The target is the cytosine deaminase FCY1 from Microsporidia, possibly just one domain of it. The binding site spans several helices and neighbouring loops, mixing hydrophobic and charged side chains.

Target sequence: MTSNDVKYYMKEAINEAKKALIVDEVPVGCVFVRNGNIISKSHNLTNKLNDPLAHAEIVGIRSACCKNCDVYLTCEPCVMCFGVLKRLNCTIYFGCFNPIFGCSLVETSDNVFLDNQECVDLLKLFYKNENSNAPIEKRKIKTKR

Starting minibinder, 63 residues: MKITLELVKEHVKYFPFGNEEELKKFLKKVEENEDEIEEIVVEFLKEYPKKVGKELDKIIEEQ

The predicted pose of the binder on its target:
């Protein structure tokens, strides 16, 4: 896998996270890759499905067979999703840390940190959102210049 | 990154606790011990897999 491939897959995961943000979901996106092919793209659906288990990873796993995949996540998997992904023998790439429930708080892993500022910014927009029910393009954007 | 009470309260809305009693117990402990939030979170996370193992097994069996 080349550096350009990694950037491409992470960008696809970011595109999924943006879709989630627009509909007032936690902006986490997930892309599963096997043999150079994207087999699943997903994002967080916990609000829509009224299911706290419906993290981007779980949504993706339920839509396709994800055993032995590389998985690209905009946010570090929580301990729940990490357990599932490792049992499926996935190699995990992630864009930013999960500050409260992230697996790196309790386990040393070979997960690949891609350090992507856009992933961080998406989460900041959601958790600092003054109107969580409105699409992001309809919000008054405060710029700090 | 520092774990604050504000961050914990925002993130628990999107994390699957086993039941509401567990959520209330976790929040009460964090609220009463703000100087030890990180230790409380780590301890909870270490015990969490024991509490949801059957649900995770179901997800994996679908593969």
């Amino acid at each position: 896998m080349t550096s350009n491939d990694v950037k491409y897959y992470m960008k696809e995961a970011i595109n999924e996270a943006k879709k989630a943000l627009i509909v007032d979901e936690v902006p986490v996106g997930c892309v599963f890759v096997r043999n150079g092919n994207i087999i699943s793209k997903s994002h967080n659906l916990t609000n829509k499905l009224n299911d706290p288990l419906a993290h981007a990873e779980i949504v993706g796993i339920r839509s396709a067979c994800c055993k032995n995949c590389d998985v690209y996540l905009t946010c570090e998997p929580c301990v729940m999703c990490f357990g599932v992904l490792k049992r499926l023998n996935c190699t995990i790439y992630f864009g930013c840390f999960n500050p409260i429930f992230g697996c790196s708080l309790v386990e040393t892993s070979d997960n690949v940190f891609l350090d992507n500022q856009e992933c961080v910014d998406l989460l900041k927009l959601f958790y600092k959102n003054e109107n969580s029910n409105a699409p992001i393009e309809k919000r008054k954007i405060k710029t700090k210049r | 990154m520092k774990i604050t009470l504000e961050l914990v309260k925002e993130h628990v809305k999107y994390f699957p606790f086993g039941n509401e009693e567990e959520l209330k117990k976790f929040l009460k402990k964090v609220e009463e011990n703000e100087d030890e939030i990180e230790e409380i979170v780590v301890e909870f996370l270490k015990e969490y897999p024991k509490k949801v193992g059957k649900e995770l097994d179901k997800i994996i069996e679908e593969q």

All structures and binding effects here are computed; none is measured. Changes are made to the binder, and each trial is compared with the parent sequence, the best design so far.

Q: Trial 1 is L45I/I60Q, both in helix 3. Leu45 lies against target Val79, Phe101, Leu105 and Val106, and Ile60 against target Val84 and Arg87. Does predicted affinity rise or fall?

A: It falls sharply, and no reliable complex emerges. Branching at 45 or polarity at 60 may spoil hydrophobic packing.

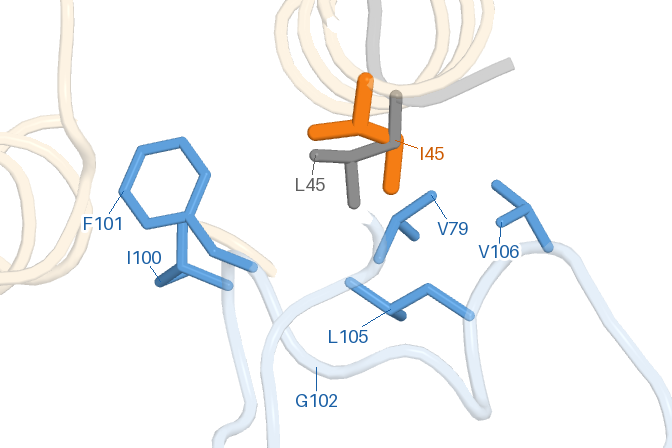
L45I near target Val79, Phe101 and Val106, with the old side chain gray, the new orange and target residues blue. Throughout, dashed lines are the polar contacts of just the one model drawn; the discussion ignores those that don't recur across predictions.

Q: Trial 2 is F15D/L45F/L56V. Besides Leu45, it replaces loop residue Phe15, touching target Cys78, Val79 and Phe101, and helix 3's Leu56, touching target Met80 and Val84. Explain whether modelled affinity improves on the parent sequence.

A: It declines, and the placement is uncertain. Burying aspartate among hydrophobic residues is one plausible cost.

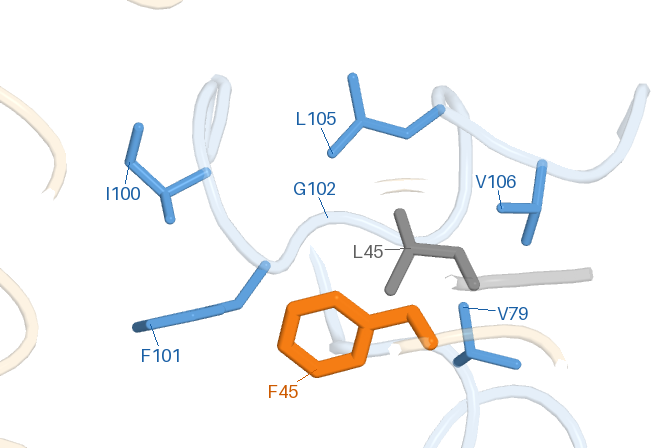
L45F near target Val79, Phe101 and Leu105.

Q: Trial 3 is E55S/I60V. Glu55, in helix 3, has no lasting contact; Ile60 meets target Val84 and Arg87. Is predicted binding better?

A: No, it stays about the same, and the parent stands. Ser55 remains free and Val60 keeps both partners, suggesting a smaller hydrophobic residue suffices.

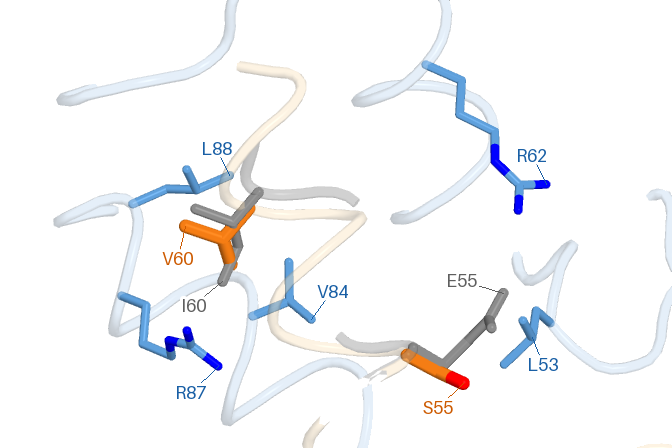
I60V/E55S near target Leu53, Val84 and Arg87.

Q: Trial 4 is F15Y/K46R/E55S. Phe15 touches target Cys78, Val79 and Phe101, Lys46 in helix 3 touches target Val106, and Glu55 is free. Would you expect this to help?

A: No, it should hinder engagement. Arg46 keeps its partner and Ser55 grazes target Leu53, but Tyr15 and binder Tyr48 lose target Val79. The added hydroxyl may disturb that patch.

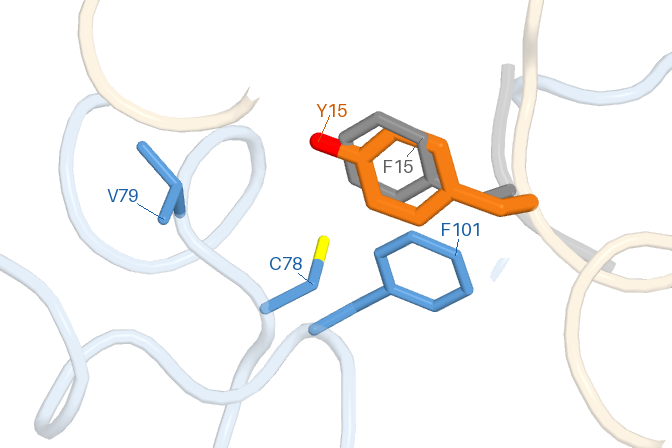
F15Y near target Cys78, Val79 and Phe101.

Q: Trial 5 is E10L/L56I/I59H. Glu10, in helix 1, grazes target Tyr127; Leu56 covers target Met80 and Val84, and nearby Ile59 target Ile58. Tell me whether predicted affinity is gained or lost.

A: Much is lost, with no dependable pose. Polar histidine may be a poor partner for the target's isoleucine.

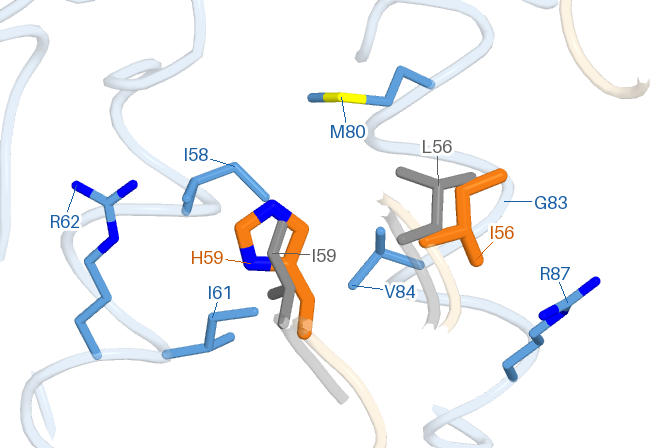
I59H/L56I near target Ile58, Met80 and Val84.

Q: Trial 6 is V8Q/F15M/Q63F. Val8, in helix 1, brushes target Ile100, and Phe15 sits by target Phe101. Terminal Gln63 hydrogen-bonds to the target backbone at Ile61, Ala64 and Cys66. How does modelled affinity compare with the parent's?

A: It is far lower, and the pose is doubtful. Phenylalanine's side chain cannot make those hydrogen bonds, which may contribute.

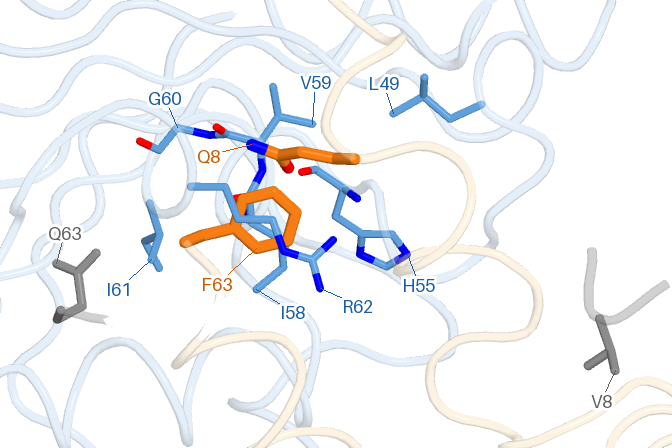
Q63F/V8Q laid onto the parent's pose, near target His55, Ile58 and Ile61.

Q: Trial 7 is P16M/I60Q/Q63H. Loop residue Pro16 nestles against target Pro52, Leu53 and Met80, Ile60 against target Val84 and Arg87, and Gln63 bonds to target backbone. Does predicted binding go up?

A: No, it is much worse, without a trustworthy complex. Losing proline could loosen the loop, though the other changes are equally suspect.

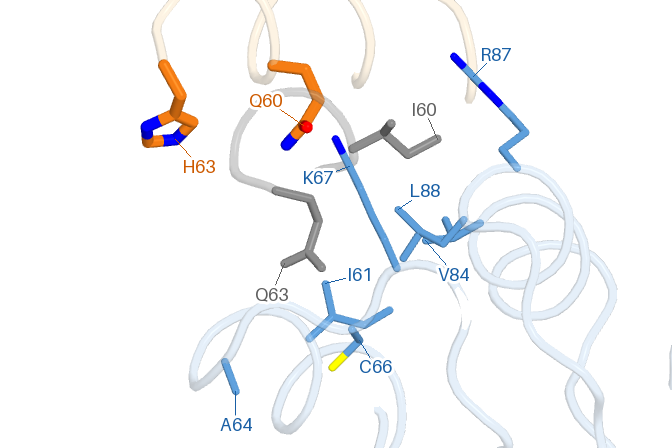
Q63H/I60Q laid onto the parent's pose, near target Ile61, Cys66 and Val84.

Q: Trial 8 is L7K/Y14K/F44L. In helix 1, Leu7 touches target Ile100, while Tyr14 touches target Val26, Phe126 and Tyr127 and forms a backbone hydrogen bond with target His55. Phe44, in helix 3, meets target Phe101. Should this help engagement?

A: No, it is expected to hinder it. Lys7 holds its contact, but Lys14 keeps only target Val26, and Leu44 scarcely reaches target Phe101. Lost aromatic packing probably matters.

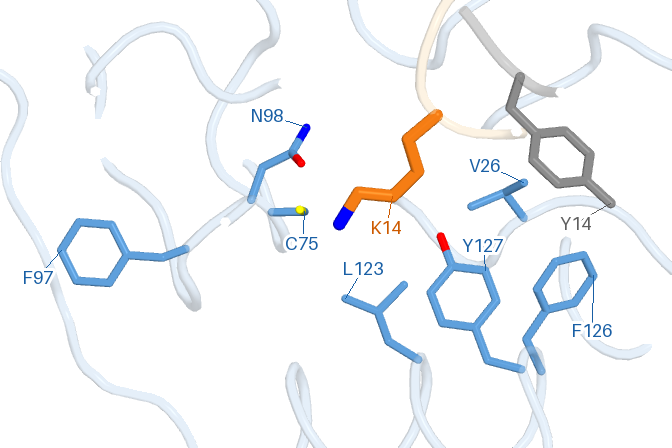
Y14K near target Val26, Phe126 and Tyr127.

Q: Trial 9 is F15Y/D57W/I59Q. Phe15 touches target Val79 and Phe101. In helix 3, Asp57 forms a salt bridge with target Arg87, and Ile59 touches target Ile58. Is affinity predicted to rise or fall?

A: It falls steeply, leaving the binder's position unresolved. Tryptophan cannot supply the salt bridge, one possible cause.

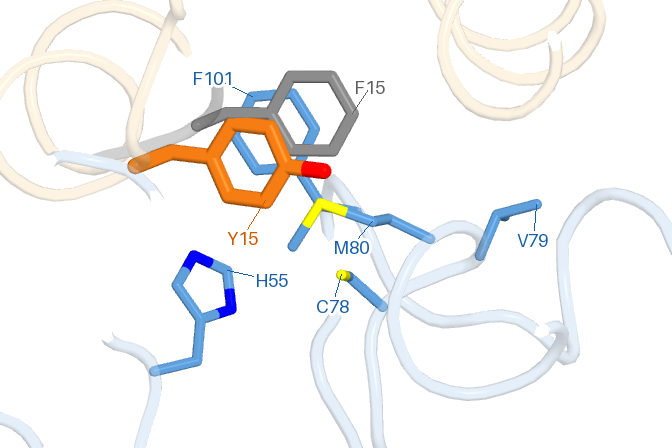
F15Y near target Cys78, Met80 and Phe101.

Q: Trial 10 is M1Q/E10Q/V52I. Terminal Met1 rests on target Pro99, Glu10 grazes target Tyr127, and Val52, in helix 3, has no lasting contact. Explain whether modelled affinity changes.

A: It rises, and this becomes the parent sequence. Gln10 settles against target Tyr127 and the longer Ile52 reaches target Met80. These gains plausibly outweigh Gln1 merely brushing target Asn133 and Pro135, and binder Phe44 leaving target Phe101.

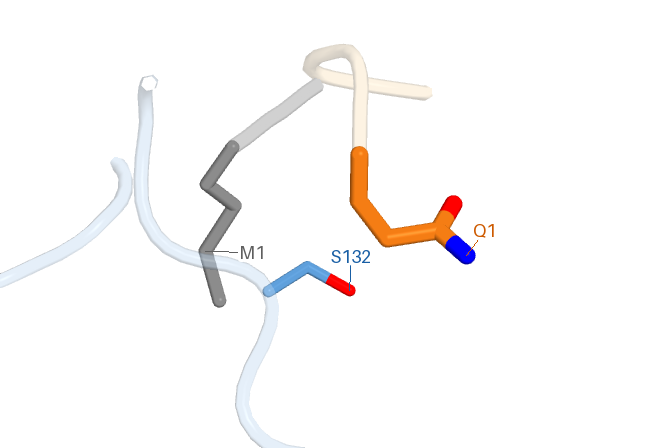
M1Q near target Ser132, with the old binder laid onto the new pose.

Q: Trial 11 is L7V/Y14F/Q63R. Leu7 touches target Ile100, Tyr14 target Val26, Phe126 and Tyr127, and Gln63 the target backbone around Ile61. Is predicted binding stronger?

A: No, it is far weaker. Val7 keeps its partner, but Phe14 loses target Tyr127, and Arg63 contacts only target Arg62. Giving up glutamine's hydrogen-bond network may be costly.

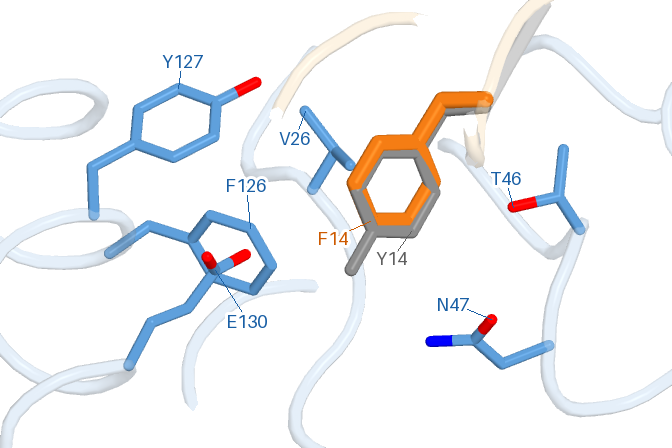
Y14F near target Val26, Phe126 and Tyr127.

Q: Trial 12 is L45M/Y48W, both in helix 3. Leu45 covers target Val79, Phe101, Leu105 and Val106; Tyr48 covers target Val79 and Met80. Would you expect a benefit?

A: No, engagement should suffer. Met45 loses target Leu105, Trp48 finds no stable partner, and binder Phe15 leaves target Val79. The larger ring may not fit.

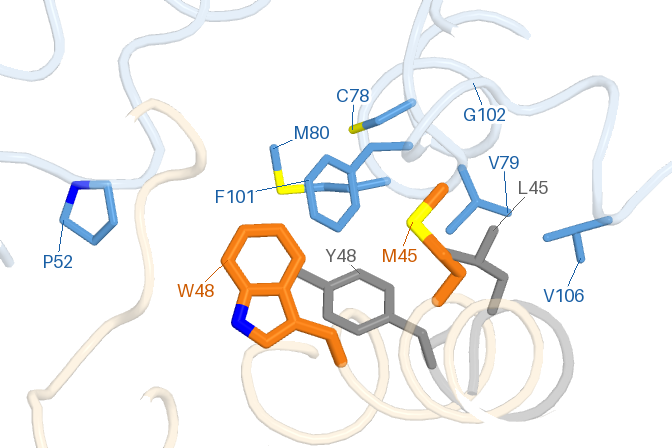
L45M/Y48W near target Val79, Met80 and Phe101.

Q: Trial 13 is F15M/I52V/Q63D. Phe15 touches target Val79 and Phe101, Ile52 target Met80, and Gln63 the target backbone. Tell me which way predicted affinity moves.

A: It drops greatly, and no convincing pose remains. Valine may fall short of target Met80, and aspartate's side chain cannot donate glutamine's hydrogen bonds.

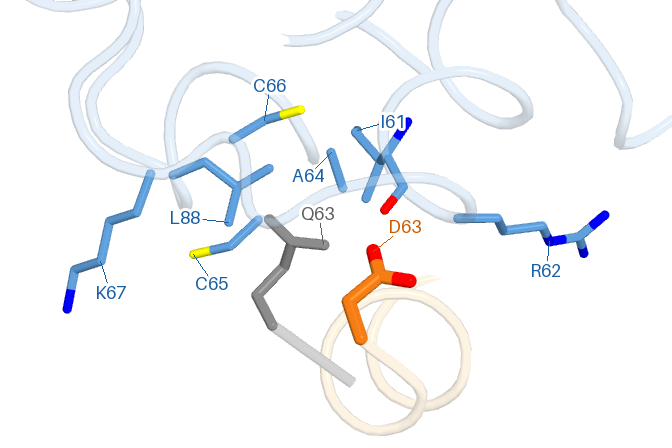
Q63D near target Ile61, Ala64 and Cys66.

Q: Trial 14 is L7I/F15Y/L45E. Leu7 touches target Ile100, while Phe15 and Leu45 share target Val79 and Phe101. Does the modelled variant gain affinity over the parent?

A: It loses affinity. Ile7 keeps its contact, but Tyr15 loses target Val79. Glu45 hydrogen-bonds to that residue's backbone but leaves target Leu105, and binder Tyr48 disengages. The bond probably cannot repay burying a charge.

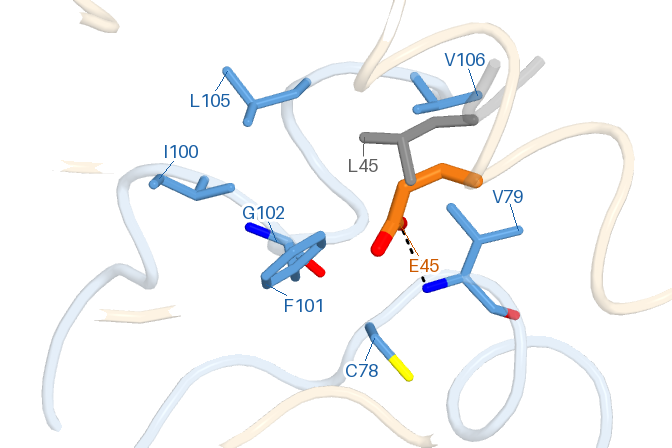
L45E near target Val79, Phe101 and Leu105.

Q: Trial 15 is F15N/V41E/Y48M. Phe15 meets target Phe101; in helix 3, Val41 meets target Ile100, and Tyr48 target Val79 and Met80. Does predicted binding improve?

A: No, it is much worse, with the placement in doubt. Charge beside target Ile100 or the missing ring at 48 could be responsible.

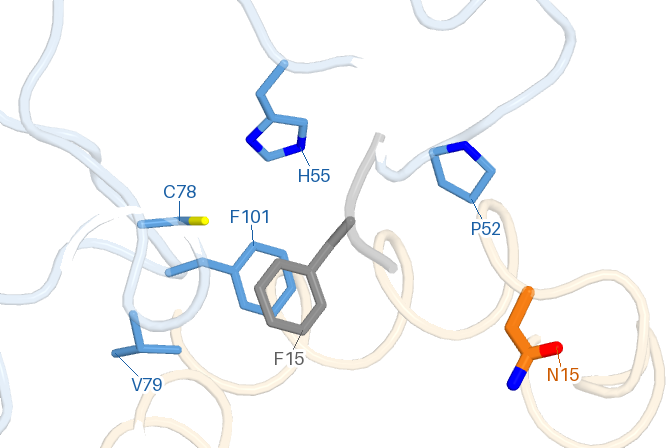
F15N laid onto the parent's pose, near target Cys78, Val79 and Phe101.

Q: Trial 16 is L7K/Q10R/L45M. Leu7 touches target Ile100, Gln10 target Tyr127, and Leu45 the patch around target Val79. Should this help engagement?

A: No, it is predicted to hinder it. Arg10 adds a salt bridge to target Glu130 and Met45 keeps its partners, but Lys7 only skims target Ile100, and binder His11, Tyr14 and Tyr48 shed contacts. Lost packing apparently outweighs the bridge.

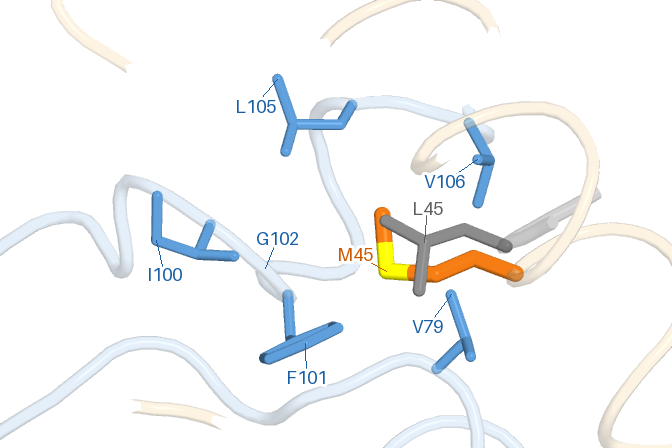
L45M near target Val79, Leu105 and Val106.

Q: Trial 17 is I3M/F15Q/L56I. Loop residue Ile3 touches target Ile100, Phe15 target Cys78, Val79 and Phe101, and Leu56 target Met80 and Val84. Is predicted affinity gained or lost?

A: It is gained, making this the parent sequence. Met3 extends to target Leu105, while binder Val8 and Pro49 pick up target Ile100 and Val79. This may offset Gln15 losing target Val79 and Ile56 losing target Met80. The contacts do not explain why glutamine is tolerated at 15.

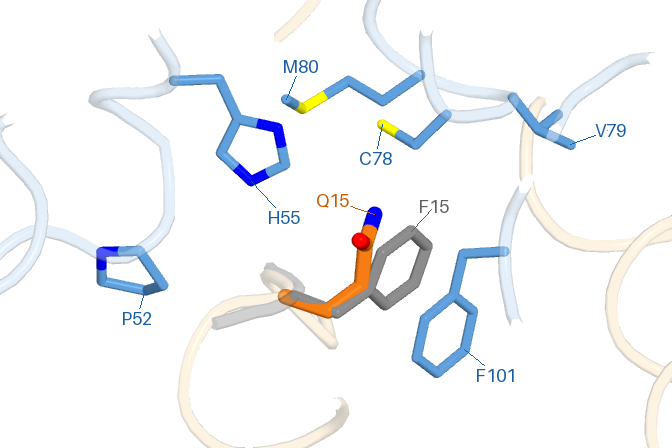
F15Q near target Cys78, Val79 and Phe101.

Q: Trial 18 is Q15L/P49K. Gln15 touches target Cys78 and Phe101; Pro49, in helix 3, touches target Val79. Explain how modelled affinity compares with the parent's.

A: It rises, and both changes are kept. Leu15 touches only target Phe101, while Lys49 retains target Val79 and forms a salt bridge with target Glu107. Binder Phe17 gains target Leu53 and Met80, though some contacts elsewhere lapse. The charge pair, a steadier helix or leucine's hydrophobicity could each contribute.

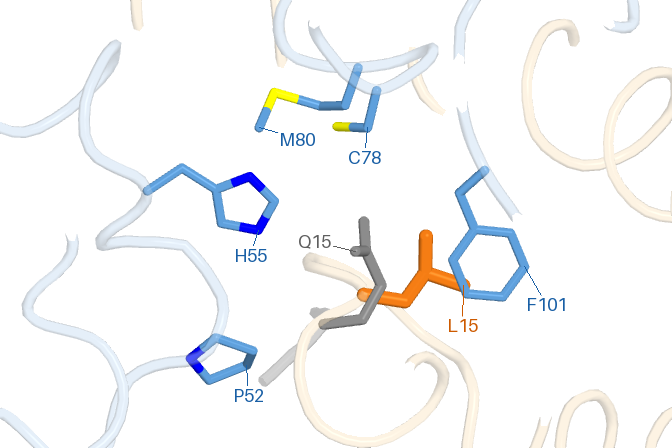
Q15L near target Cys78, Met80 and Phe101.

The best design carries M1Q/I3M/E10Q/F15L/P49K/V52I/L56I and is predicted to bind far better than the start, with a confidently modelled interface.

Final sequence: QKMTLELVKQHVKYLPFGNEEELKKFLKKVEENEDEIEEIVVEFLKEYKKKIGKEIDKIIEEQ

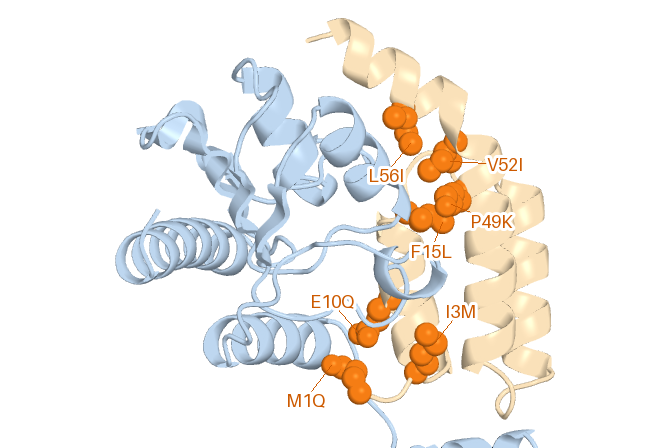
The final complex, with the target pale blue, the binder pale orange and changed side chains as orange spheres.

The predictions favor broad hydrophobic coverage, although no change was tested alone. Binder Met3, Leu7 and Val41 cover target Ile100; Leu15 and Leu45 meet target Phe101; Pro16, Phe17, Tyr48 and Ile52 surround target Met80; and Ile56, Ile59 and Ile60 cover target Val84. Position 15 need not be aromatic, and valine appears adequate at 60.

Around this core, they favor Gln10 against target Tyr127, Tyr14 by target Val26, Lys49 paired with target Glu107, Asp57 with target Arg87, and Gln63 bonding to target backbone. They argue against charge at 7, 15, 41 or 45, tyrosine at 15 and polar residues at 59 or 60. Every variant replacing Tyr14, Leu45, Tyr48 or Gln63 is predicted to bind worse, so these are best retained.